# Tuning a minibinder against peptidase M52

The starting design is an 89-residue minibinder that rests its second and third helices against a mostly helical patch on a bacterial peptidase M52. All structures here are generated by a model, and every effect on binding is computed from them, not measured.

Target sequence: MTAGVVIIGMGNPLLSDDGVGIAVARAVAERLRHRKDLELLELHTGGIRLMEAMAGYRQAVVVDAMLSGAPAGTVKRFNATDFVTTKNTFSSHDTDFATAYDLGRLVGVPLPELVSFWGIEALEIDLFGERFSDGVAAALPGAVNRIVDEIVNGRAA

Starting design: MPEAVRRSVALVERARREYEREHGPLTSSEDLAFKIMLGFLARIDATADTKDPAEKAENRRLFLGAKSQLEFIAGFELPFPPEQYRMLQ

Predicted structure:
């Protein structure tokens, strides 16, 4: 059982912008590679599998593509508690996480109290390819910086 | 225990056994999804007579979430009896 931080990149790197969560998570883990308390996981499904993957960590940071209607490359941060409402989910791979989290808590899964989601608005998620759209590619350095700052300083910059 | 809950528990337990027979031992995520579904059926049984609208709505949300998650992980639909849905209304 670790008491550290898990960075979870969501998506499929073979489907254009759908790989952006994984790319950002990898870049964050690389920037923080000397941290012994940080682990990187990559998933393509949310819900219970995502909830189980963060079990046992002190903090979980999830990065995923977003399909919310915002301009491509828009970066937004949400707390897990922000998902408890009836609002539509913003993650393309995690429409049910808030309920899965609540369910895990109720059956005694040791979930982190600090769970944040970082969404990056995608343009192309169905096109086969590893290249990001221009807007998404332009957003990557800023997204990485903000997430690193959250992990190191406990704030969303 | 309401008859609808008993039938729902039996449905889930039978589905788990059949799934294991066809696919082998459950992965941890599969096991957790089944445990969650059964845990809610026990919760609903404990609150079966509630008149509190908030408790009814929460039971409905959690039941439907547990069902949806299990169906997604296991790759099949769970035909709960209509009476189970009526308990949640």
């Amino acid at each position: 059982m670790t008491a550290g931080v898990v960075i979870i990149g969501m998506g499929n790197p073979l489907l254009s912008d759908d790989g952006v969560g994984i790319a950002v998570a990898r870049a964050v883990a690389e920037r923080l590679r000397h941290r012994k308390d940080l682990e990187l996981l990559e998933l393509h499904t949310g819900g219970i599998r995502l909830m189980e993957a963060m079990a046992g960590y002190r903090q979980a940071v999830v990065v995923d593509a977003m399909l919310s209607g915002a301009p491509a490359g828009t970066v937004k941060r949400f707390n897990a508690t922000d998902f408890v409402t009836t609002k539509n989910t913003f993650s393309s791979h995690d429409t049910d996480f808030a309920t899965a989290y609540d369910l895990g808590r109720l059956v005694g899964v040791p979930l982190p109290e600090l769970v944040s989601f970082w969404g990056i608005e995608a343009l192309e998620i169905d096109l086969f390819g590893e290249r990001f759209s221009d807007g998404v590619a332009a957003a990557l350095p800023g997204a990485v910086n903000r997430i690193v700052d959250e992990i190191v300083n406990g704030r969303a910059a | 225990m309401p008859e609808a809950v008993r039938r729902s528990v039996a449905l889930v337990e039978r589905a788990r056994r059949e799934y294991e027979r066809e696919h082998g031992p459950l992965t941890s995520s599969e096991d957790l999804a089944f445990k969650i579904m059964l845990g809610f059926l026990a919760r609903i049984d404990a609150t079966a007579d509630t008149k509190d609208p908030a408790e009814k709505a929460e039971n409905r949300r959690l039941f439907l979430g547990a069902k949806s998650q299990l169906e997604f992980i296991a790759g099949f639909e769970l035909p709960f009896p209509p009476e189970q849905y009526r308990m949640l209304q």

In the middle of the interface, binder residues L32, I36, L62, A66 and I73 cover a hydrophobic surface built around the target's I48, L103 and V107. On either side, polar binder side chains meet the target's acidic E52 and D102. Each round changes the running best, initially this design, and is judged against it.

## The polar rim and the core beside it

Problem 1: Binder R61 hydrogen-bonds to target T99 and forms a salt bridge with D102. Would R61V count as an affinity-maturing change?

Solution: No, predicted affinity erodes sharply, and the variant cannot be placed reliably on the target. The likely cause is that valine, short and nonpolar, can make neither interaction.

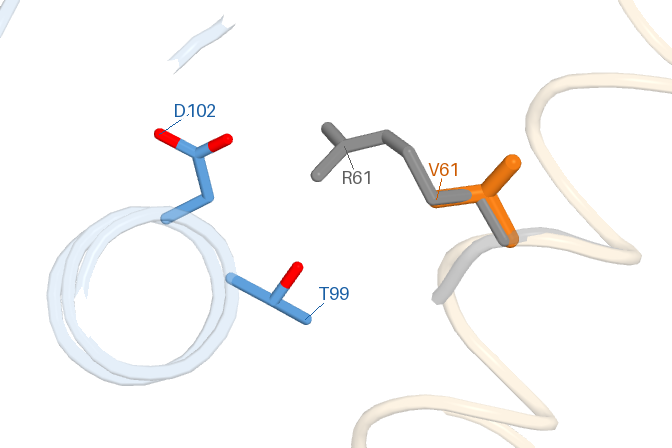
R61V laid onto the earlier design's pose, with the old side chain gray, the new one orange, and target residues T99 and D102 blue. Each close-up shows one of several predicted models, with close polar atoms joined by dashes; the text goes by what most predictions agree on, which may be fewer bonds.

Problem 2: Binder I36 nestles among target I48, L103 and V107, while binder Q69 touches I48 and hydrogen-bonds to its backbone. Would you keep I36N/Q69H or drop it?

Solution: Drop it; predicted binding suffers badly, and no dependable bound structure emerges. A polar asparagine in the hydrophobic core is plausibly costly, but the histidine may share the blame.

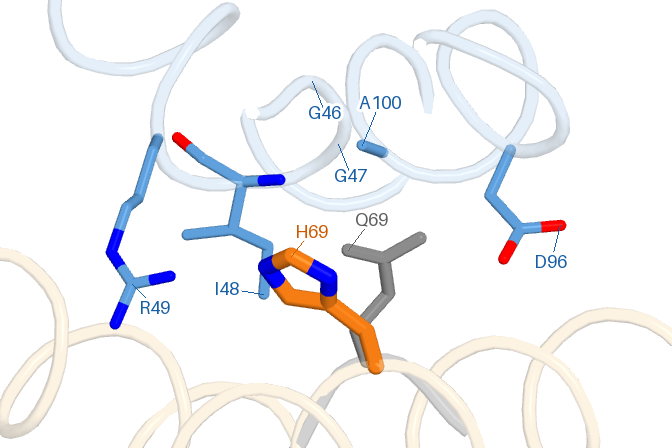
Q69H laid onto the earlier design's pose, near target G47, I48 and D96.

Problem 3: Binder S28 hydrogen-bonds to target E52, and binder G65 only grazes target T99 and L103. Would S28Y/G65W make a stronger or weaker binder?

Solution: Much weaker, by prediction, with no clear way of docking. Both changes put large rings where small residues sat, so crowding is a reasonable guess.

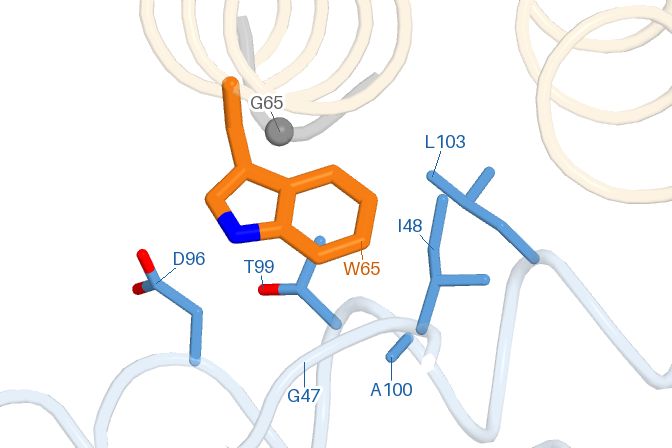
G65W with target residues including I48, T99 and L103.

Problem 4: Would S28Y alone, replacing the serine that bonds to target E52, mature affinity?

Solution: No, computed affinity falls steeply, and the binder's placement is again uncertain. Tyrosine probably carries its hydroxyl too far out to stand in for serine. Since this change is so damaging by itself, the previous round says little about G65W.

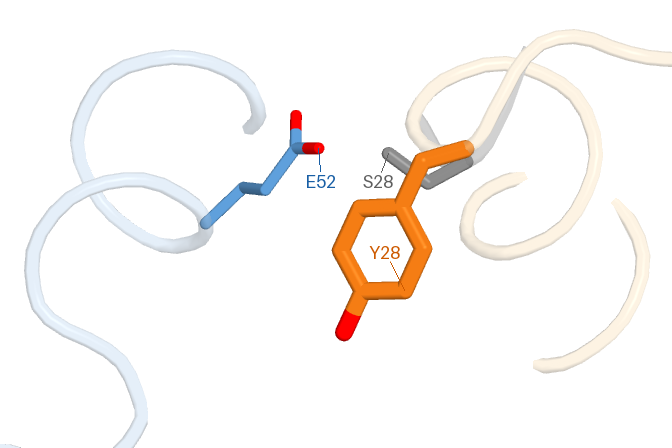
S28Y beside target E52.

Problem 5: Binder S29 hydrogen-bonds to target E52 through both backbone and side chain. Would you keep the S29N variant or drop it?

Solution: Keep it; predicted binding improves, making this the running best. N29 has a side-chain hydrogen bond to E52 but lacks the backbone one, so the contacts do not readily explain the gain.

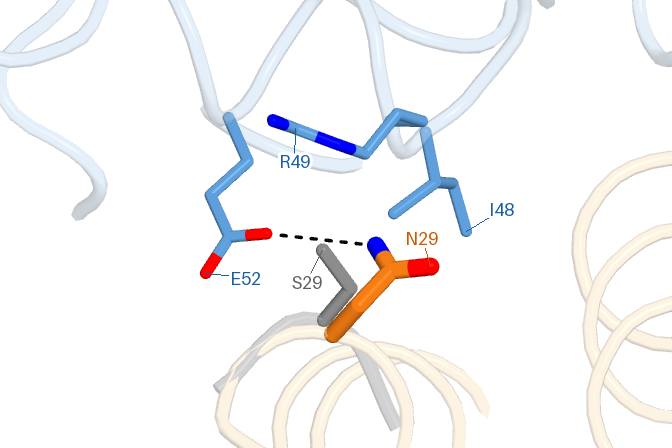
S29N with target I48, R49 and E52.

## Along the two contact helices

Problem 6: Binder I36 sits against target I48, L103 and V107, and binder F72 now leans on target H93. With I36F/F72Y, is the binder stronger or weaker?

Solution: It is predicted to be far weaker, and lacks a convincing bound arrangement. Phenylalanine may be too bulky for the space isoleucine fills, though its effect cannot be separated from that of F72Y.

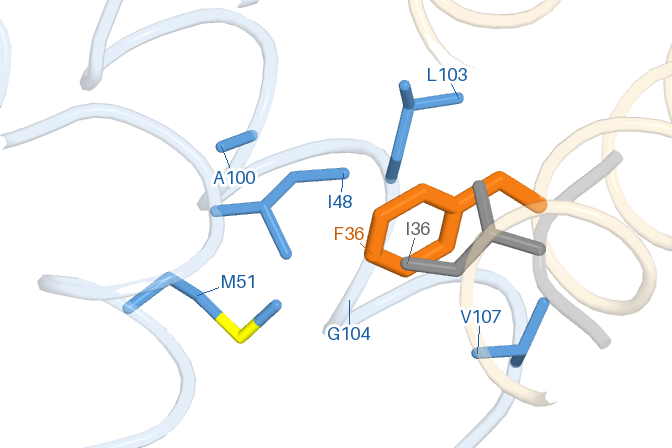
I36F among target I48, M51, L103 and V107.

Problem 7: Binder K35 brushes target V107, and binder E58 lies near target D102, another negative charge. Would K35G/E58R be considered affinity-maturing?

Solution: No, modelled affinity drops heavily. G35 makes no lasting contact, and R58 hardly reaches D102. Elsewhere, binder N29 loses its bond to target E52, and binder L32 comes off target V109. Glycine may loosen the helix carrying those residues, although neither change is tested alone.

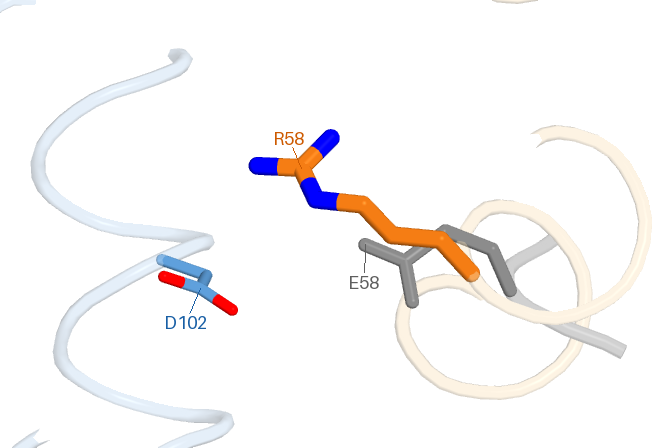
E58R beside target D102.

Problem 8: Binder N29 hydrogen-bonds to target E52. Is N29T one to keep or drop?

Solution: Keep it; binding is expected to improve, and T29 joins the running best. It bonds to E52 through both backbone and side chain, and also rests against target R49. Threonine seems to offer the original serine's hydroxyl along with a useful methyl group for packing.

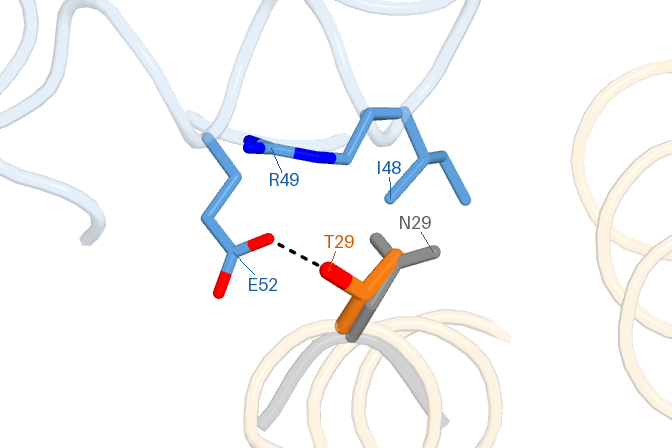
N29T with target I48, R49 and E52.

Problem 9: Binder A33 lightly contacts target I48, and binder R43 lies against target L106. Would you call the result of A33L/R43M stronger or weaker?

Solution: Far weaker in the prediction, which yields no trustworthy complex. Leucine may overfill a tight spot, or the arginine may matter at the rim; this pair cannot tell us which.

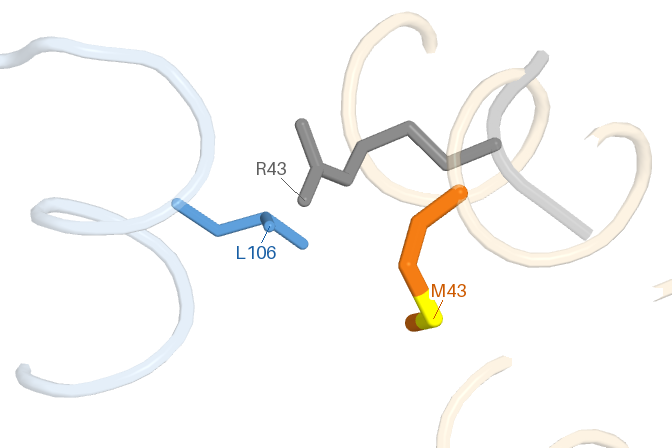
R43M beside target L106.

Problem 10: Binder F40 presses on target L106, while binder A74 has no consistent contact with the target. Does F40V/A74T mature affinity?

Solution: Yes, predicted affinity rises, and both changes enter the running best. V40 still meets L106, T74 stays off the target, and binder F72 regains its starting contact with target T45. The helices may settle a little differently, but neither change can be credited alone.

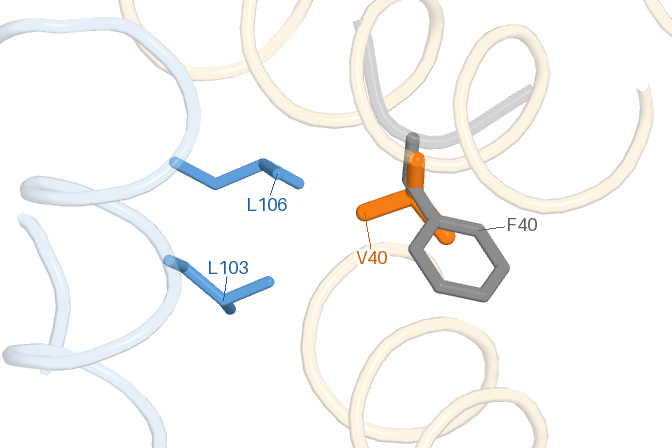
F40V with target L103 and L106.

## Around the target helix from T99 to V107

Problem 11: Binder R61 bonds to target T99 and pairs with D102, and binder I73 covers target I48. Would you keep R61H/I73A or drop it?

Solution: Drop it; computed binding suffers. H61 retains the hydrogen bond but not the salt bridge, and A73 no longer reaches the target. Binder T29 picks up target I48, while binder Q69 slips off target G47. Lost charge pairing and lost hydrophobic cover could both contribute.

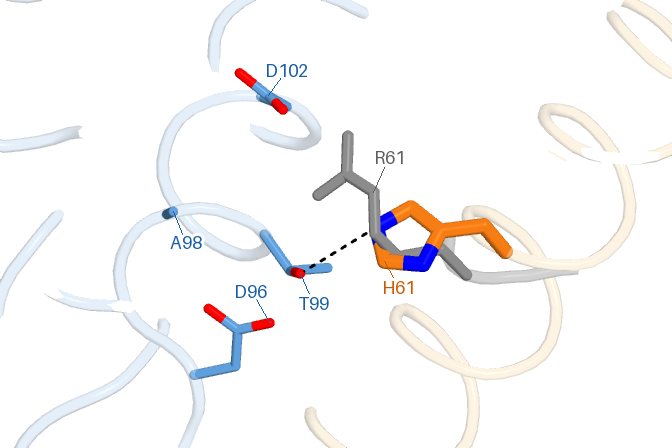
R61H with target D96, A98, T99 and D102.

Problem 12: Binder K35 just skims target V107. If K35L were made, would the binder be stronger or weaker?

Solution: Neither; predicted binding is comparable, so K35 stays. L35 fits against V107, and new hydrogen bonds link the backbone of binder G65 to target T95 and binder S68 to target S92. Why these extra contacts bring no clear benefit is not evident.

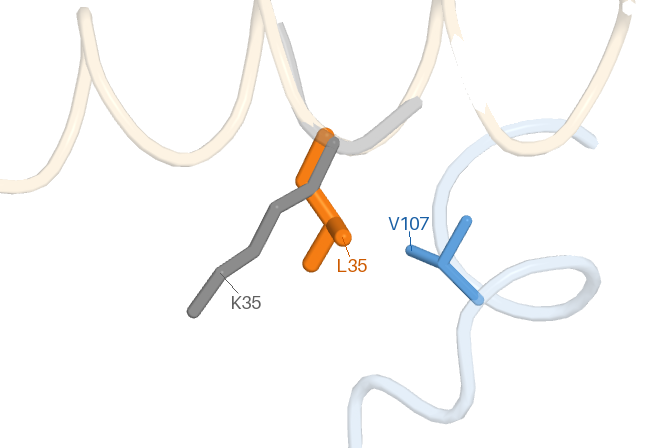
K35L beside target V107.

Problem 13: Binder L62 rests on target L103. Would L62N be an affinity-maturing change?

Solution: No, it erodes predicted affinity. N62 still touches L103, but binder R61 loses its hydrogen bond to target T99, and binder E58 is no longer close to target D102. A polar amide is presumably a poorer partner for leucine, and any relief from charge repulsion appears not to compensate.

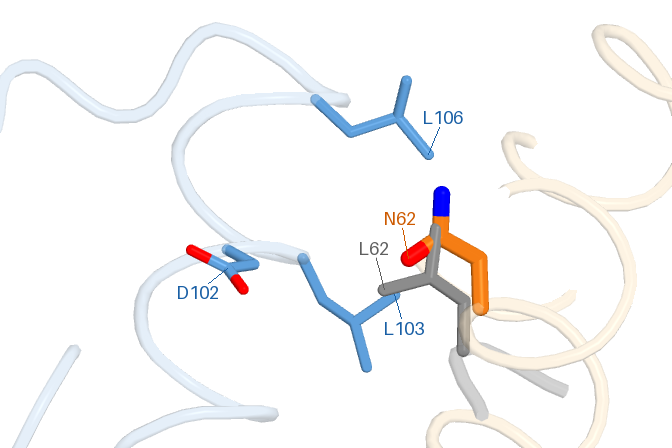
L62N with target D102, L103 and L106.

Problem 14: Binder G39 makes only glancing contact with target L106 and V107. Should G39A be kept or dropped?

Solution: Either way; modelled binding hardly shifts, and the running best retains glycine. A39 packs against L106 while binder R43 leaves it, so one contact may simply replace another.

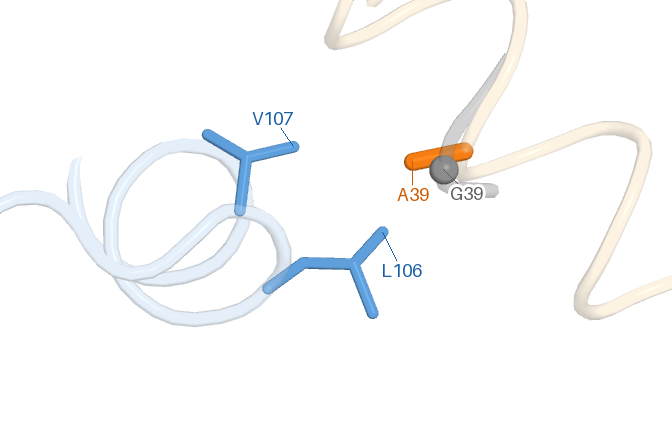
G39A with target L106 and V107.

Problem 15: R61F replaces the binder arginine that engages target T99 and D102. Is the result stronger or weaker?

Solution: Much weaker, as computed. F61 touches T99 without a hydrogen bond or salt bridge. Binder Q69 also loses target G47, and binder E58 no longer sits near D102. As with valine, a nonpolar side chain seems unable to serve this polar site.

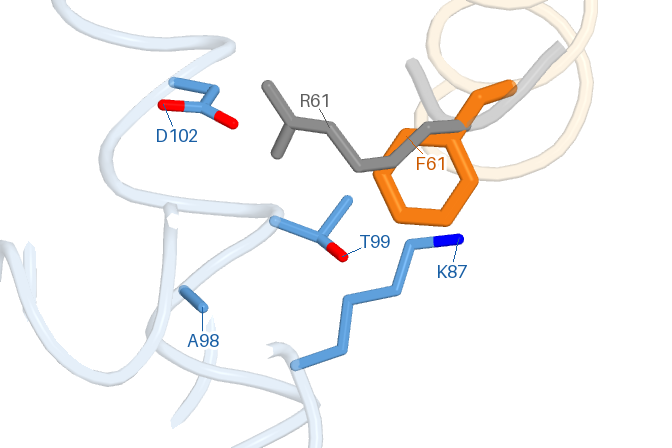
R61F with target K87, A98, T99 and D102.

## The target's loops and acidic side chains

Problem 16: Binder Q69 lies against target G47 and I48 and hydrogen-bonds to the I48 backbone. Would Q69E mature affinity?

Solution: No, predicted affinity stays about flat, and Q69 remains. E69 preserves those contacts, touches target T95 and hydrogen-bonds to target S91. The cost of partly burying a charge may cancel what it gains.

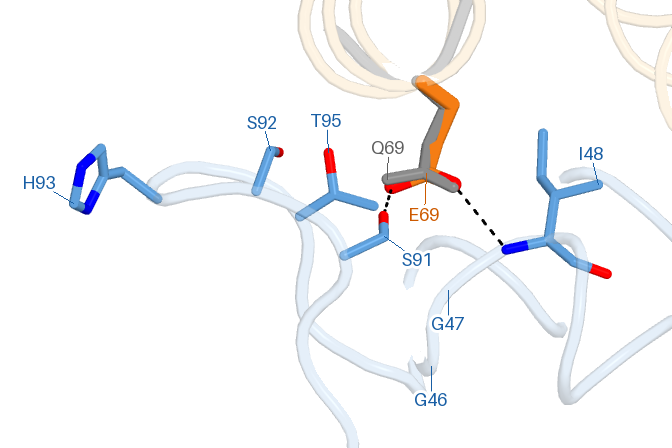
Q69E with target residues including G47, I48, S91 and T95.

Problem 17: Binder S28 bonds to target E52, and binder R61 to target T99 and D102. Would you keep S28E/R61E or drop it?

Solution: Drop it; predicted binding suffers greatly. E28 puts a negative charge next to E52, while E61 only grazes T99 and has no salt bridge. Both changes bring acids to acidic parts of the target, so repulsion is likely, though their shares are unknown.

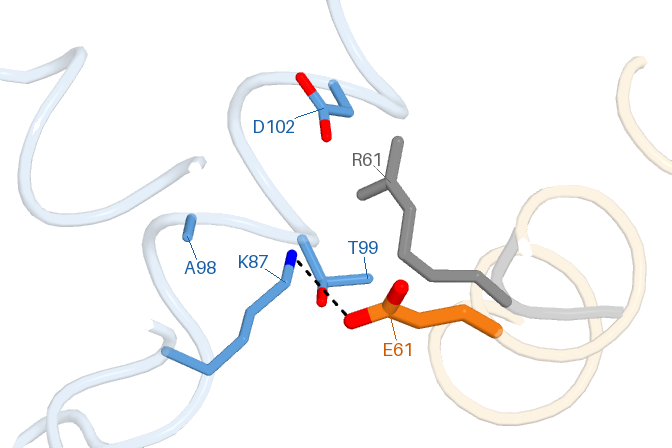
R61E with target K87, A98, T99 and D102.

## The whole interface

The overall best is the design from round 10, which differs from the start by S29T/F40V/A74T. It is predicted to bind far better than the start, and its interface is modelled with confidence.

Final design: MPEAVRRSVALVERARREYEREHGPLTSTEDLAFKIMLGVLARIDATADTKDPAEKAENRRLFLGAKSQLEFITGFELPFPPEQYRMLQ

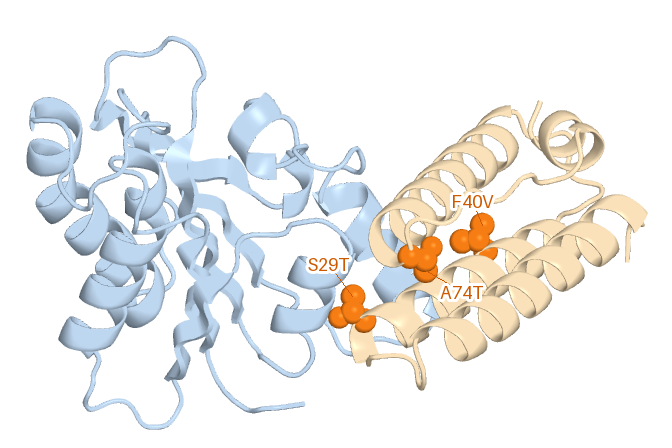
The final complex, with the target pale blue, the binder pale orange, and side chains that differ from the start as orange spheres.

What does this target want from a binder? The predictions favor a hydrophobic center, with binder L32, I36, L62, A66 and I73 covering the surface around target I48, L103 and V107. Asparagine at binder position 62 lowers predicted binding, as do paired changes that make position 36 polar or aromatic or shrink position 73. Valine at position 40 is enough to reach target L106, though its benefit is seen only together with T74.

Around that center, the predictions favor well-matched polar groups. Target E52 is best served by small hydroxyl side chains, serine at binder position 28 and threonine at 29. Target T99 and D102 are best served by arginine at binder position 61, the only residue tried there that supplies both a hydrogen bond and a salt bridge. At binder position 69, either glutamine or glutamate can bond to the backbone of target I48.

The predictions argue against replacing binder R61, putting a large ring at position 28, or swapping the partners of the target's acids for more acids. They also advise against judging a change by its new contacts alone, since K35L and Q69E both add some and leave expected binding about where it was.